Q: The target is the U6 snRNA-associated Sm-like protein LSm6, from leotiomyceta: MENGASSEGRDPSAFLGEIIGAPVTVKLNSGVVYRGELQSVDGYMNIALERSEEFVDGKLRRSYGDAFIRGNNVLYISAQ

The starting design is an 82-residue minibinder: SNLEFLAQEVKEALGYPMILNLYKDKKTGEFIVLTFAYRGSLGMIGKNILDKPIETEAEVKAAFEENYKKALAHIAELEAQQ

A model of the two together, with the target as the first chain:
């Protein structure tokens, strides 16, 4: 159950909501890294970024405007 | 949400709590580990969809240990970039 623990101690939803609009790093299961401003995120970790950049093997590969990342591909999201 | 909470482990990493939760997605049947850590302006949430069902306590512990190690490595890398 998604509310089986306190939201501050056991559920990431509060943290995710607080970082909307902030720069984030999203690492995919493939090892690809995206950096951009967090536009939205849902409970499945589907992520929309603005002014995003894609990095492969530590090198900038492409710059996008908006990027959408499916949650099943997400390994980590972290705030910078 | 369609996530059924199954288990939790609390660990310390770099002086901060690290929380690992095991869920079952009622919609897909997948087992998922979410890993949380938050410290100052640095925070991370990791998600790992497991390749197979979790059936025993030993399998739960192994999944948490593997995910703890991965999350700790990620946090250490982020700190080195600060």
């Amino acid at each position: 159950m998604e509310n089986g623990a306190s939201s501050e101690g056991r559920d990431p939803s509060a943290f995710l909501g607080e970082i909307i609009g902030a720069p984030v790093t999203v690492k995919l299961n493939s090892g690809v890294v995206y950096r951009g401003e967090l536009q939205s995120v849902d409970g499945y970790m589907n992520i929309a970024l603005e002014r995003s950049e894609e990095f492969v093997d530590g090198k900038l590969r492409r710059s996008y405007g908006d990027a959408f990342i499916r949650g099943n591909n997400v390994l980590y999201i972290s705030a910078q | 949400s369609n996530l059924e909470f199954l288990a939790q482990e609390v660990k310390e990493a770099l002086g901060y709590p690290m929380i690992l939760n095991l869920y079952k997605d009622k919609k897909t049947g997948e087992f998922i580990v979410l890993t949380f850590a938050y410290r100052g302006s640095l925070g991370m949430i990791g998600k790992n969809i497991l390749d197979k069902p979790i059936e025993t306590e030993a399998e739960v512990k192994a999944a948490f240990e593997e995910n703890y190690k991965k999350a700790l490595a990620h946090i250490a890398e982020l700190e080195a970039q600060q």

Where do they meet?

A: The binder's fourth strand pairs with the target's backbone at L75, I77 and A79. Binder I45 sits in a hydrophobic patch formed by target P12, F15, L16, M45 and I77, while the binder's helix covers target Y76 and S78. All structures and binding effects here are computed predictions, not laboratory measurements.

Q: Each variant mutates the best binder so far, the parent. K47 pairs with target L75, touches target M45 and hydrogen-bonds to target Y44's backbone; L78 touches target S78. Does K47L+L78S weaken or strengthen the association?

A: It is predicted to weaken it, and no reliable pose emerges. Leucine cannot make lysine's side-chain hydrogen bond, though either mutation could be responsible.

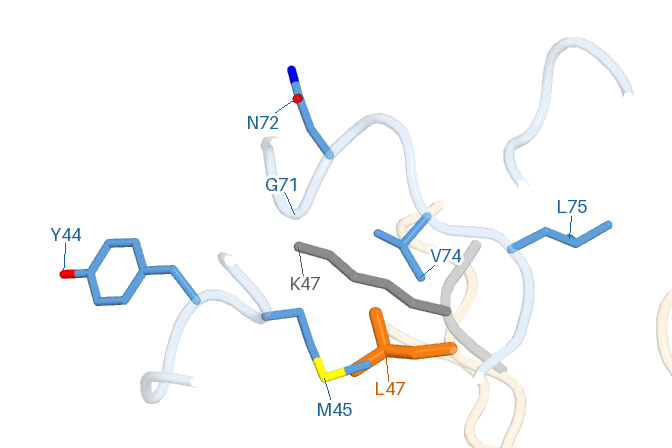
K47L near target Y44, M45 and L75, with the old side chain gray, the new one orange and target residues blue. The close-ups each come from a single predicted structure, whose polar contacts are dashed; the discussion ignores those that don't recur across predictions.

Q: Q8 touches target R10, and G43 shares a backbone hydrogen bond with target A79. Is Q8Y+G43H an upgrade over the parent?

A: No, it's a large predicted downgrade. The binder's placement is uncertain, so contacts cannot explain why.

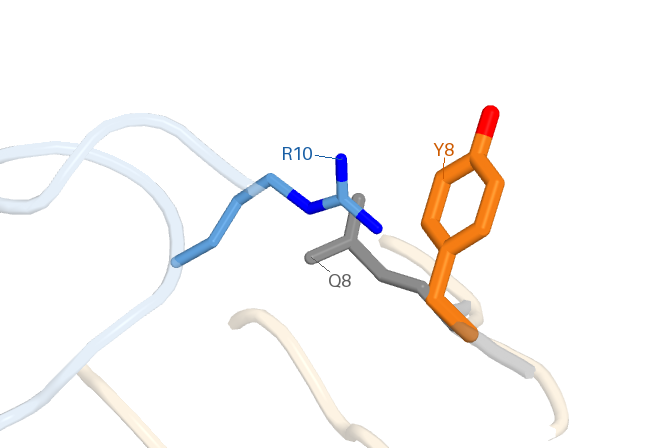
Q8Y, overlaid on the parent's pose, beside target R10.

Q: F36 rests on target D11 and P12, while Q81 grazes target R35. What is the expected affinity change for F36Q+Q81R?

A: None to speak of, so the parent stays. The pose shifts, and Q36 keeps only target P12. R81 hydrogen-bonds to target Q80 but approaches the similarly charged target R35, so gains and losses may cancel.

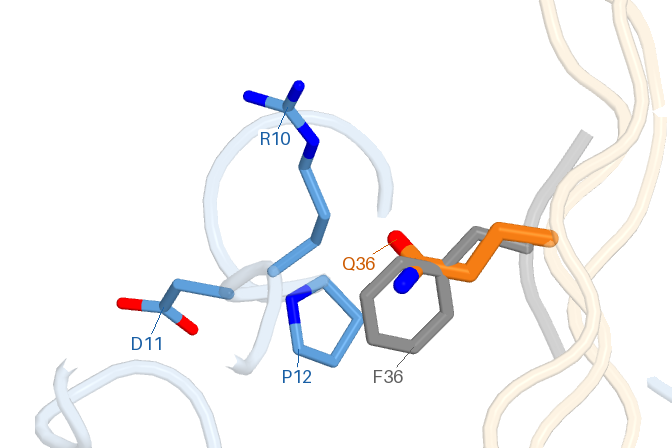
F36Q beside target R10, D11 and P12.

Q: A71, in the helix, has no steady target contact. How would you characterise the outcome of A71V?

A: Impaired binding is predicted, with no dependable pose. Branched valine may suit the helix less well than alanine.

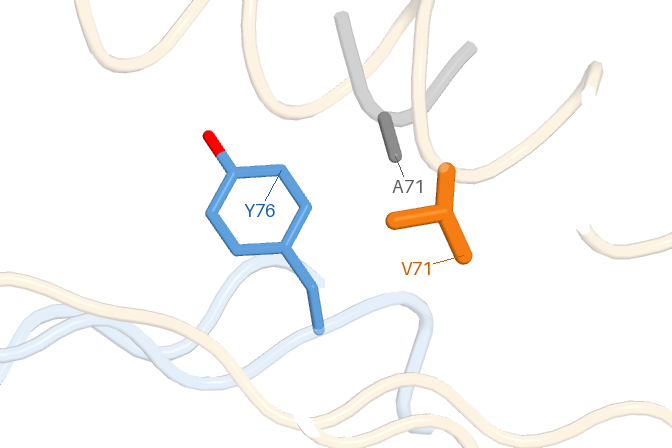
A71V near target Y76.

Q: Back to K47, which bonds to target Y44's backbone. Does K47M weaken or strengthen the association?

A: It weakens the modelled association and leaves the placement unresolved. Methionine is long but lacks the charged amino group, suggesting that lysine's tip matters.

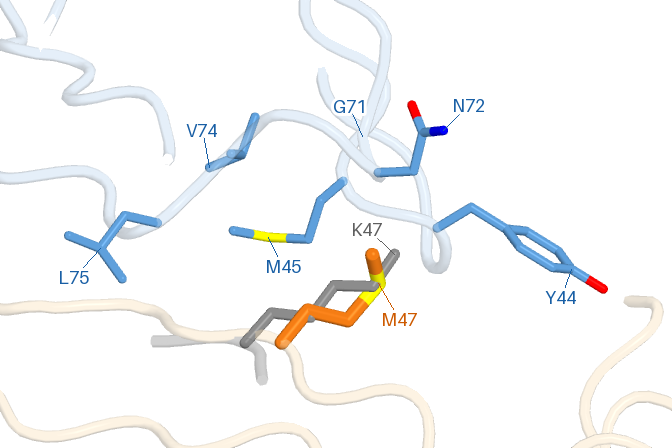
K47M among target Y44, M45, G71 and L75.

Q: Binder I19 has no lasting target contact, and L78 leans on target S78. Is I19L+L78Q an upgrade?

A: No, it's a predicted downgrade, without a settled pose. Losing leucine's packing at position 78 may hurt, but neither mutation is tested alone.

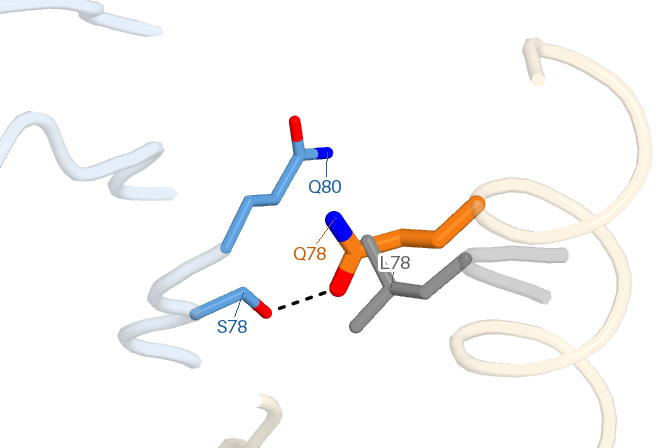
L78Q beside target S78 and Q80.

Q: N2 hydrogen-bonds to target Y44, and I49 brushes target N72. What affinity change is expected for N2E+I49P?

A: A decrease, with no clear docking. Proline lacks a backbone NH and could distort the fourth strand, although N2E may contribute.

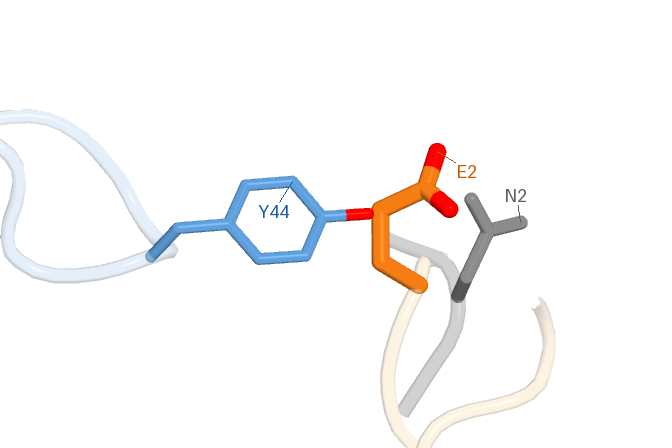
N2E, overlaid on the parent's pose, beside target Y44.

Q: Binder M44 lies against target S78. Characterise the outcome of M44W.

A: Predicted binding is impaired. There is no trustworthy pose, but tryptophan may be too bulky beside the paired strands.

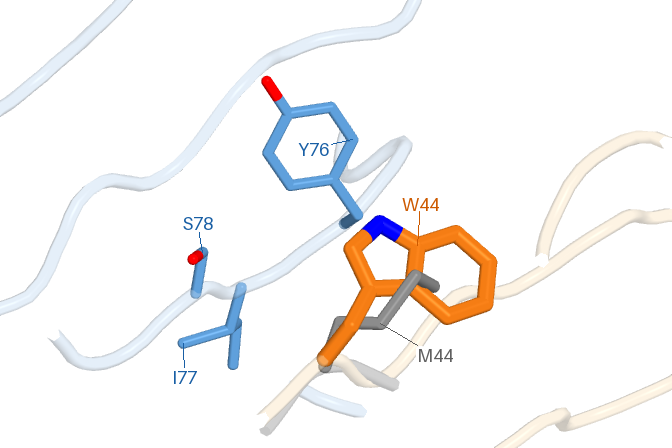
M44W alongside target Y76, I77 and S78.

Q: N21 hydrogen-bonds to target R10's backbone, while A71 has no steady partner. Does N21D+A71K weaken or strengthen the association?

A: It weakens it greatly in the prediction, and the new contacts are uncertain. Aspartate loses asparagine's hydrogen-bond donor, and position 71 may prefer a small residue, but these effects cannot be separated.

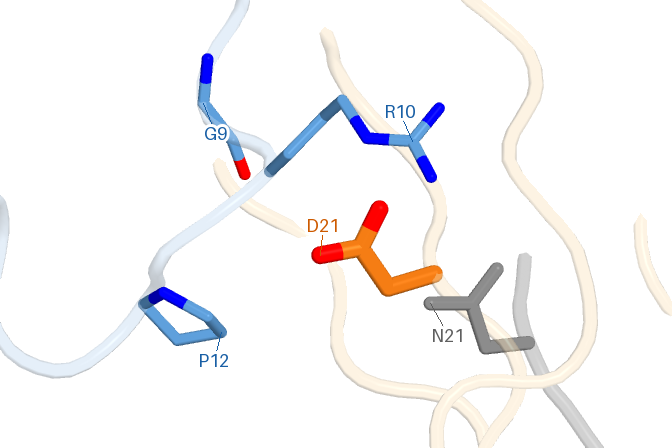
N21D near target G9, R10 and P12.

Q: M44 touches target S78, and I45 fills the patch around target F15 and L16. Is M44F+I45A an upgrade?

A: No, it's a computed downgrade, with no reliable placement. Alanine probably leaves the patch underfilled, and an aromatic at position 44 may also cost something.

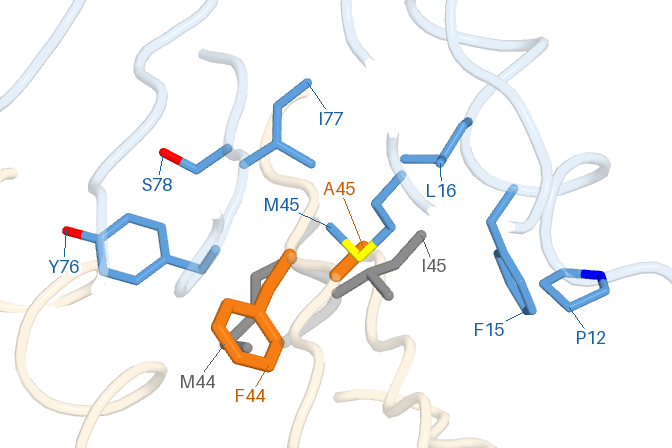
M44F+I45A facing target F15, L16, M45, I77 and S78.

Q: Binder I19 lacks a steady contact, and G43 meets target A79 through the backbone. What is the expected affinity change for I19T+G43R?

A: A large increase, making this the new parent. R43 keeps the backbone bond and lies against target F15 and I19, while T19 has no stable contact. Elsewhere, K47 gains a bond to target G71's backbone, and Q8 and N21 release target R10. Arginine's long hydrocarbon stem plausibly extends the hydrophobic packing, though the credit belongs to the pair.

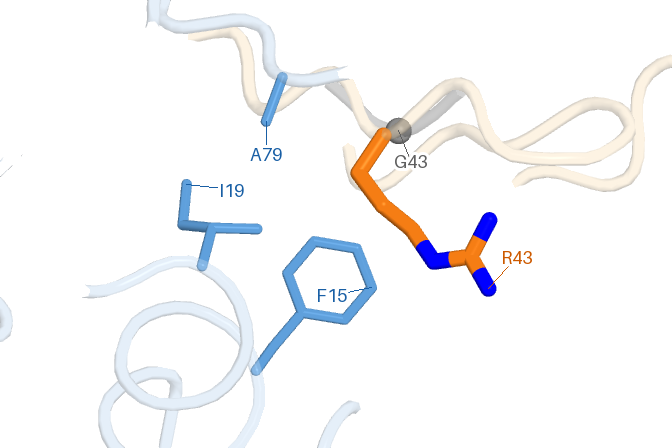
G43R with target F15, I19 and A79.

Q: In this parent, I45 contacts target F15, L16, M45 and I77, and E77 forms a salt bridge with target K27. Characterise the outcome of I45W+E77S.

A: Modelled binding is severely impaired. The pose shifts: W45 keeps its backbone pairing and reaches target G9 and P12, but no longer packs against target L16 or I77. S77 loses the salt bridge. Tryptophan seems too large for the patch, though the lost charge pair may matter too.

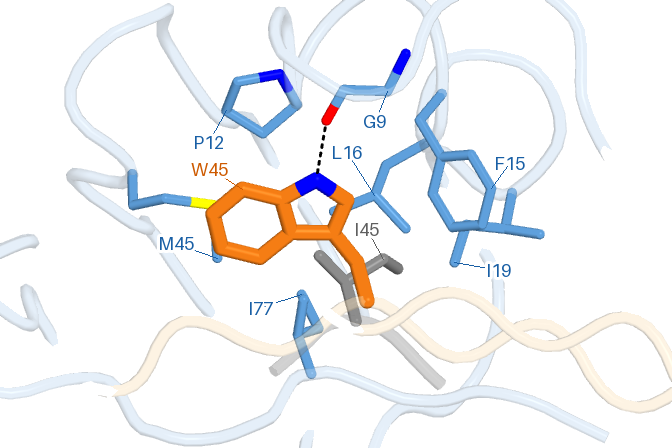
I45W among target P12, F15, L16, M45 and I77.

Q: F36 now touches target P12 and F15. Does F36L weaken or strengthen the association?

A: It strengthens the predicted association and is carried forward. L36 keeps both contacts and adds target R10 and D11, while T19 reaches target R10 and N21 meets target P12. A smaller, still hydrophobic side chain may let this stretch of the target settle closer to the sheet.

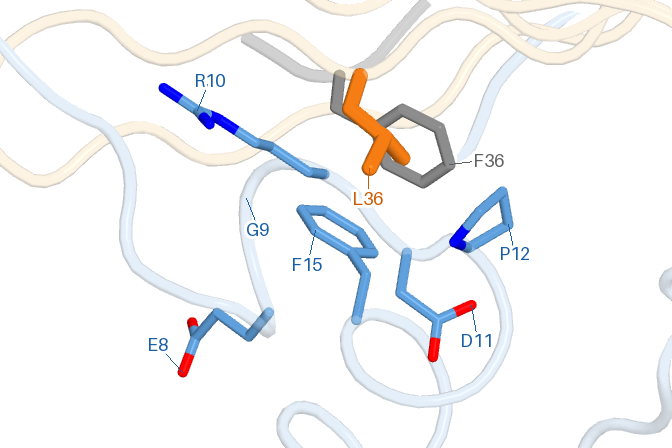
F36L beside target R10, D11, P12 and F15.

Q: L42 skims target S78, A79 and Q80, and H74 rests on target L75 and Y76. Is L42E+H74E an upgrade?

A: No, it's a steep predicted downgrade. E74 gains a salt bridge with target K27 but loses target L75, and E42 touches target Q80. T19 and L36 lose target R10. A new salt bridge apparently does not guarantee a better interface.

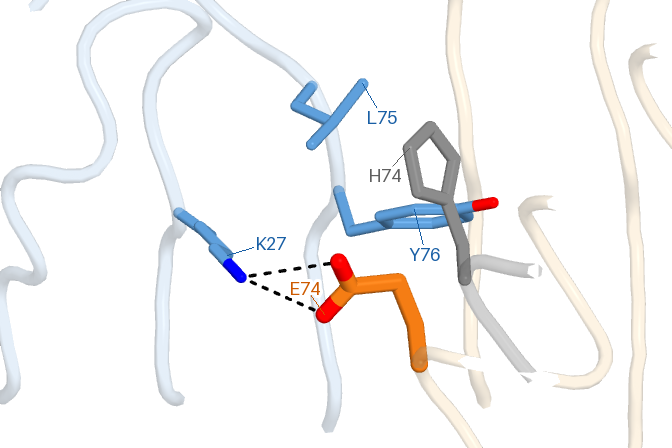
H74E near target K27, L75 and Y76.

Q: S1 has no steady contact, while K47 bonds to the backbones of target Y44 and G71. What affinity change is expected for S1D+K47N?

A: A large decrease. D1 remains unengaged. N47 keeps the strand pairing but trades both of those bonds for one to target V74's backbone. Asparagine is probably too short to replace lysine, consistent with the other losses at this position, though S1D is not ruled out.

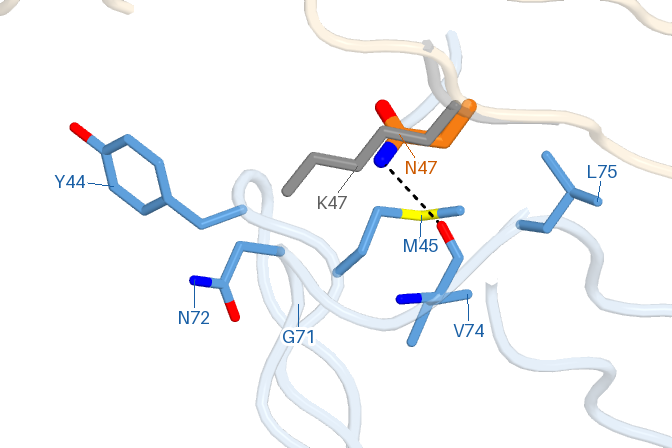
K47N among target Y44, M45, G71, V74 and L75.

Q: L42 only lightly touches target S78 through Q80. Characterise the outcome of L42E alone.

A: Predicted binding is strongly impaired, so the earlier loss need not come from H74E. E42 grazes target A79 and Q80, and the contacts of T19 and L36 with target R10 again disappear. A negative charge near the target's C-terminus may be unfavorable, but the local contacts hardly explain so large an effect.

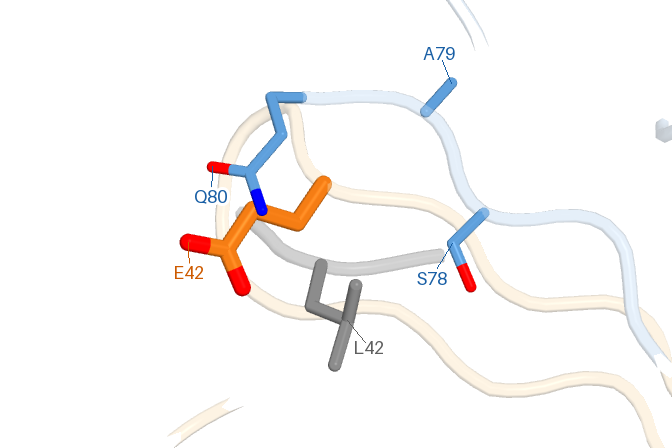
L42E beside target S78, A79 and Q80.

Q: P17 has no regular target partner, and L36 touches target R10, D11, P12 and F15. Does P17L+L36E weaken or strengthen the association?

A: It is predicted to weaken it sharply. The pose moves, L17 makes no steady contact, and E36 merely brushes target R10. A carboxylate probably suits neither the nonpolar rings nor the acidic target D11, although replacing proline could also affect the fold.

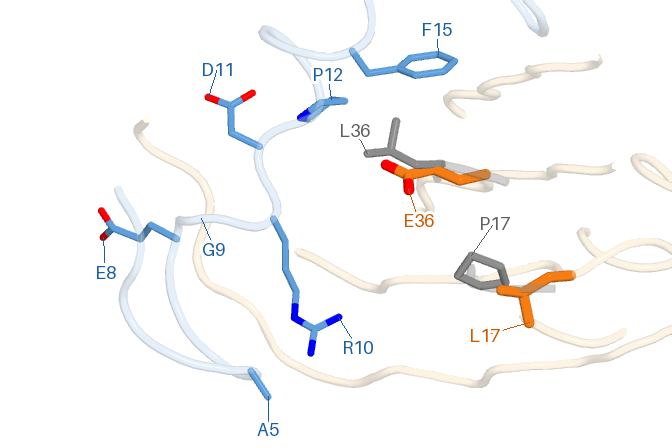
P17L+L36E with target R10, D11, P12 and F15.

Q: Which design is best overall?

A: The one carrying I19T+F36L+G43R, which is predicted to bind far better than the start and has a confidently modelled interface: SNLEFLAQEVKEALGYPMTLNLYKDKKTGEFIVLTLAYRGSLRMIGKNILDKPIETEAEVKAAFEENYKKALAHIAELEAQQ

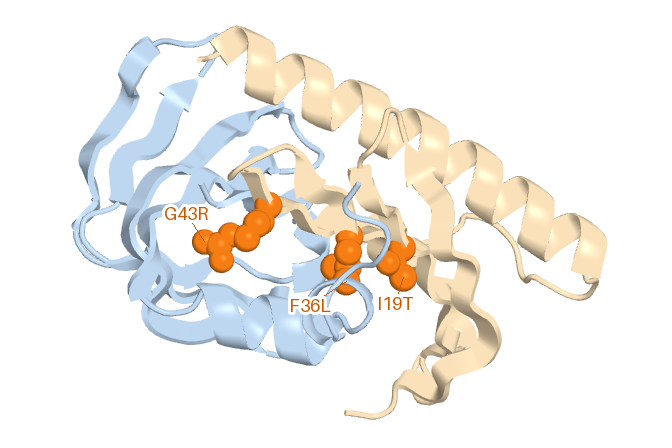
The whole final complex, with the target pale blue, the binder pale orange and the side chains of I19T+F36L+G43R as orange spheres.

Q: What does this target want from a binder?

A: The predictions favor a strand that pairs with target A79, I77 and L75 through binder positions 43, 45 and 47. Arginine at 43, introduced together with T19, reaches over target F15. Isoleucine at 45 fits the hydrophobic patch, and lysine at 47 reaches the backbones of target Y44 and G71. Beside that strand, a compact hydrophobic leucine at 36 covers target P12 and F15. On the helix, H74 and L78 contact target Y76, and E77 pairs with target K27, though their individual contributions are untested.

The predictions argue against glutamate at 42, tryptophan at 44, methionine at 47 and valine at 71. Less directly, paired mutations warn against a much smaller or larger residue at 45, a shorter one at 47 and a negative charge at 36.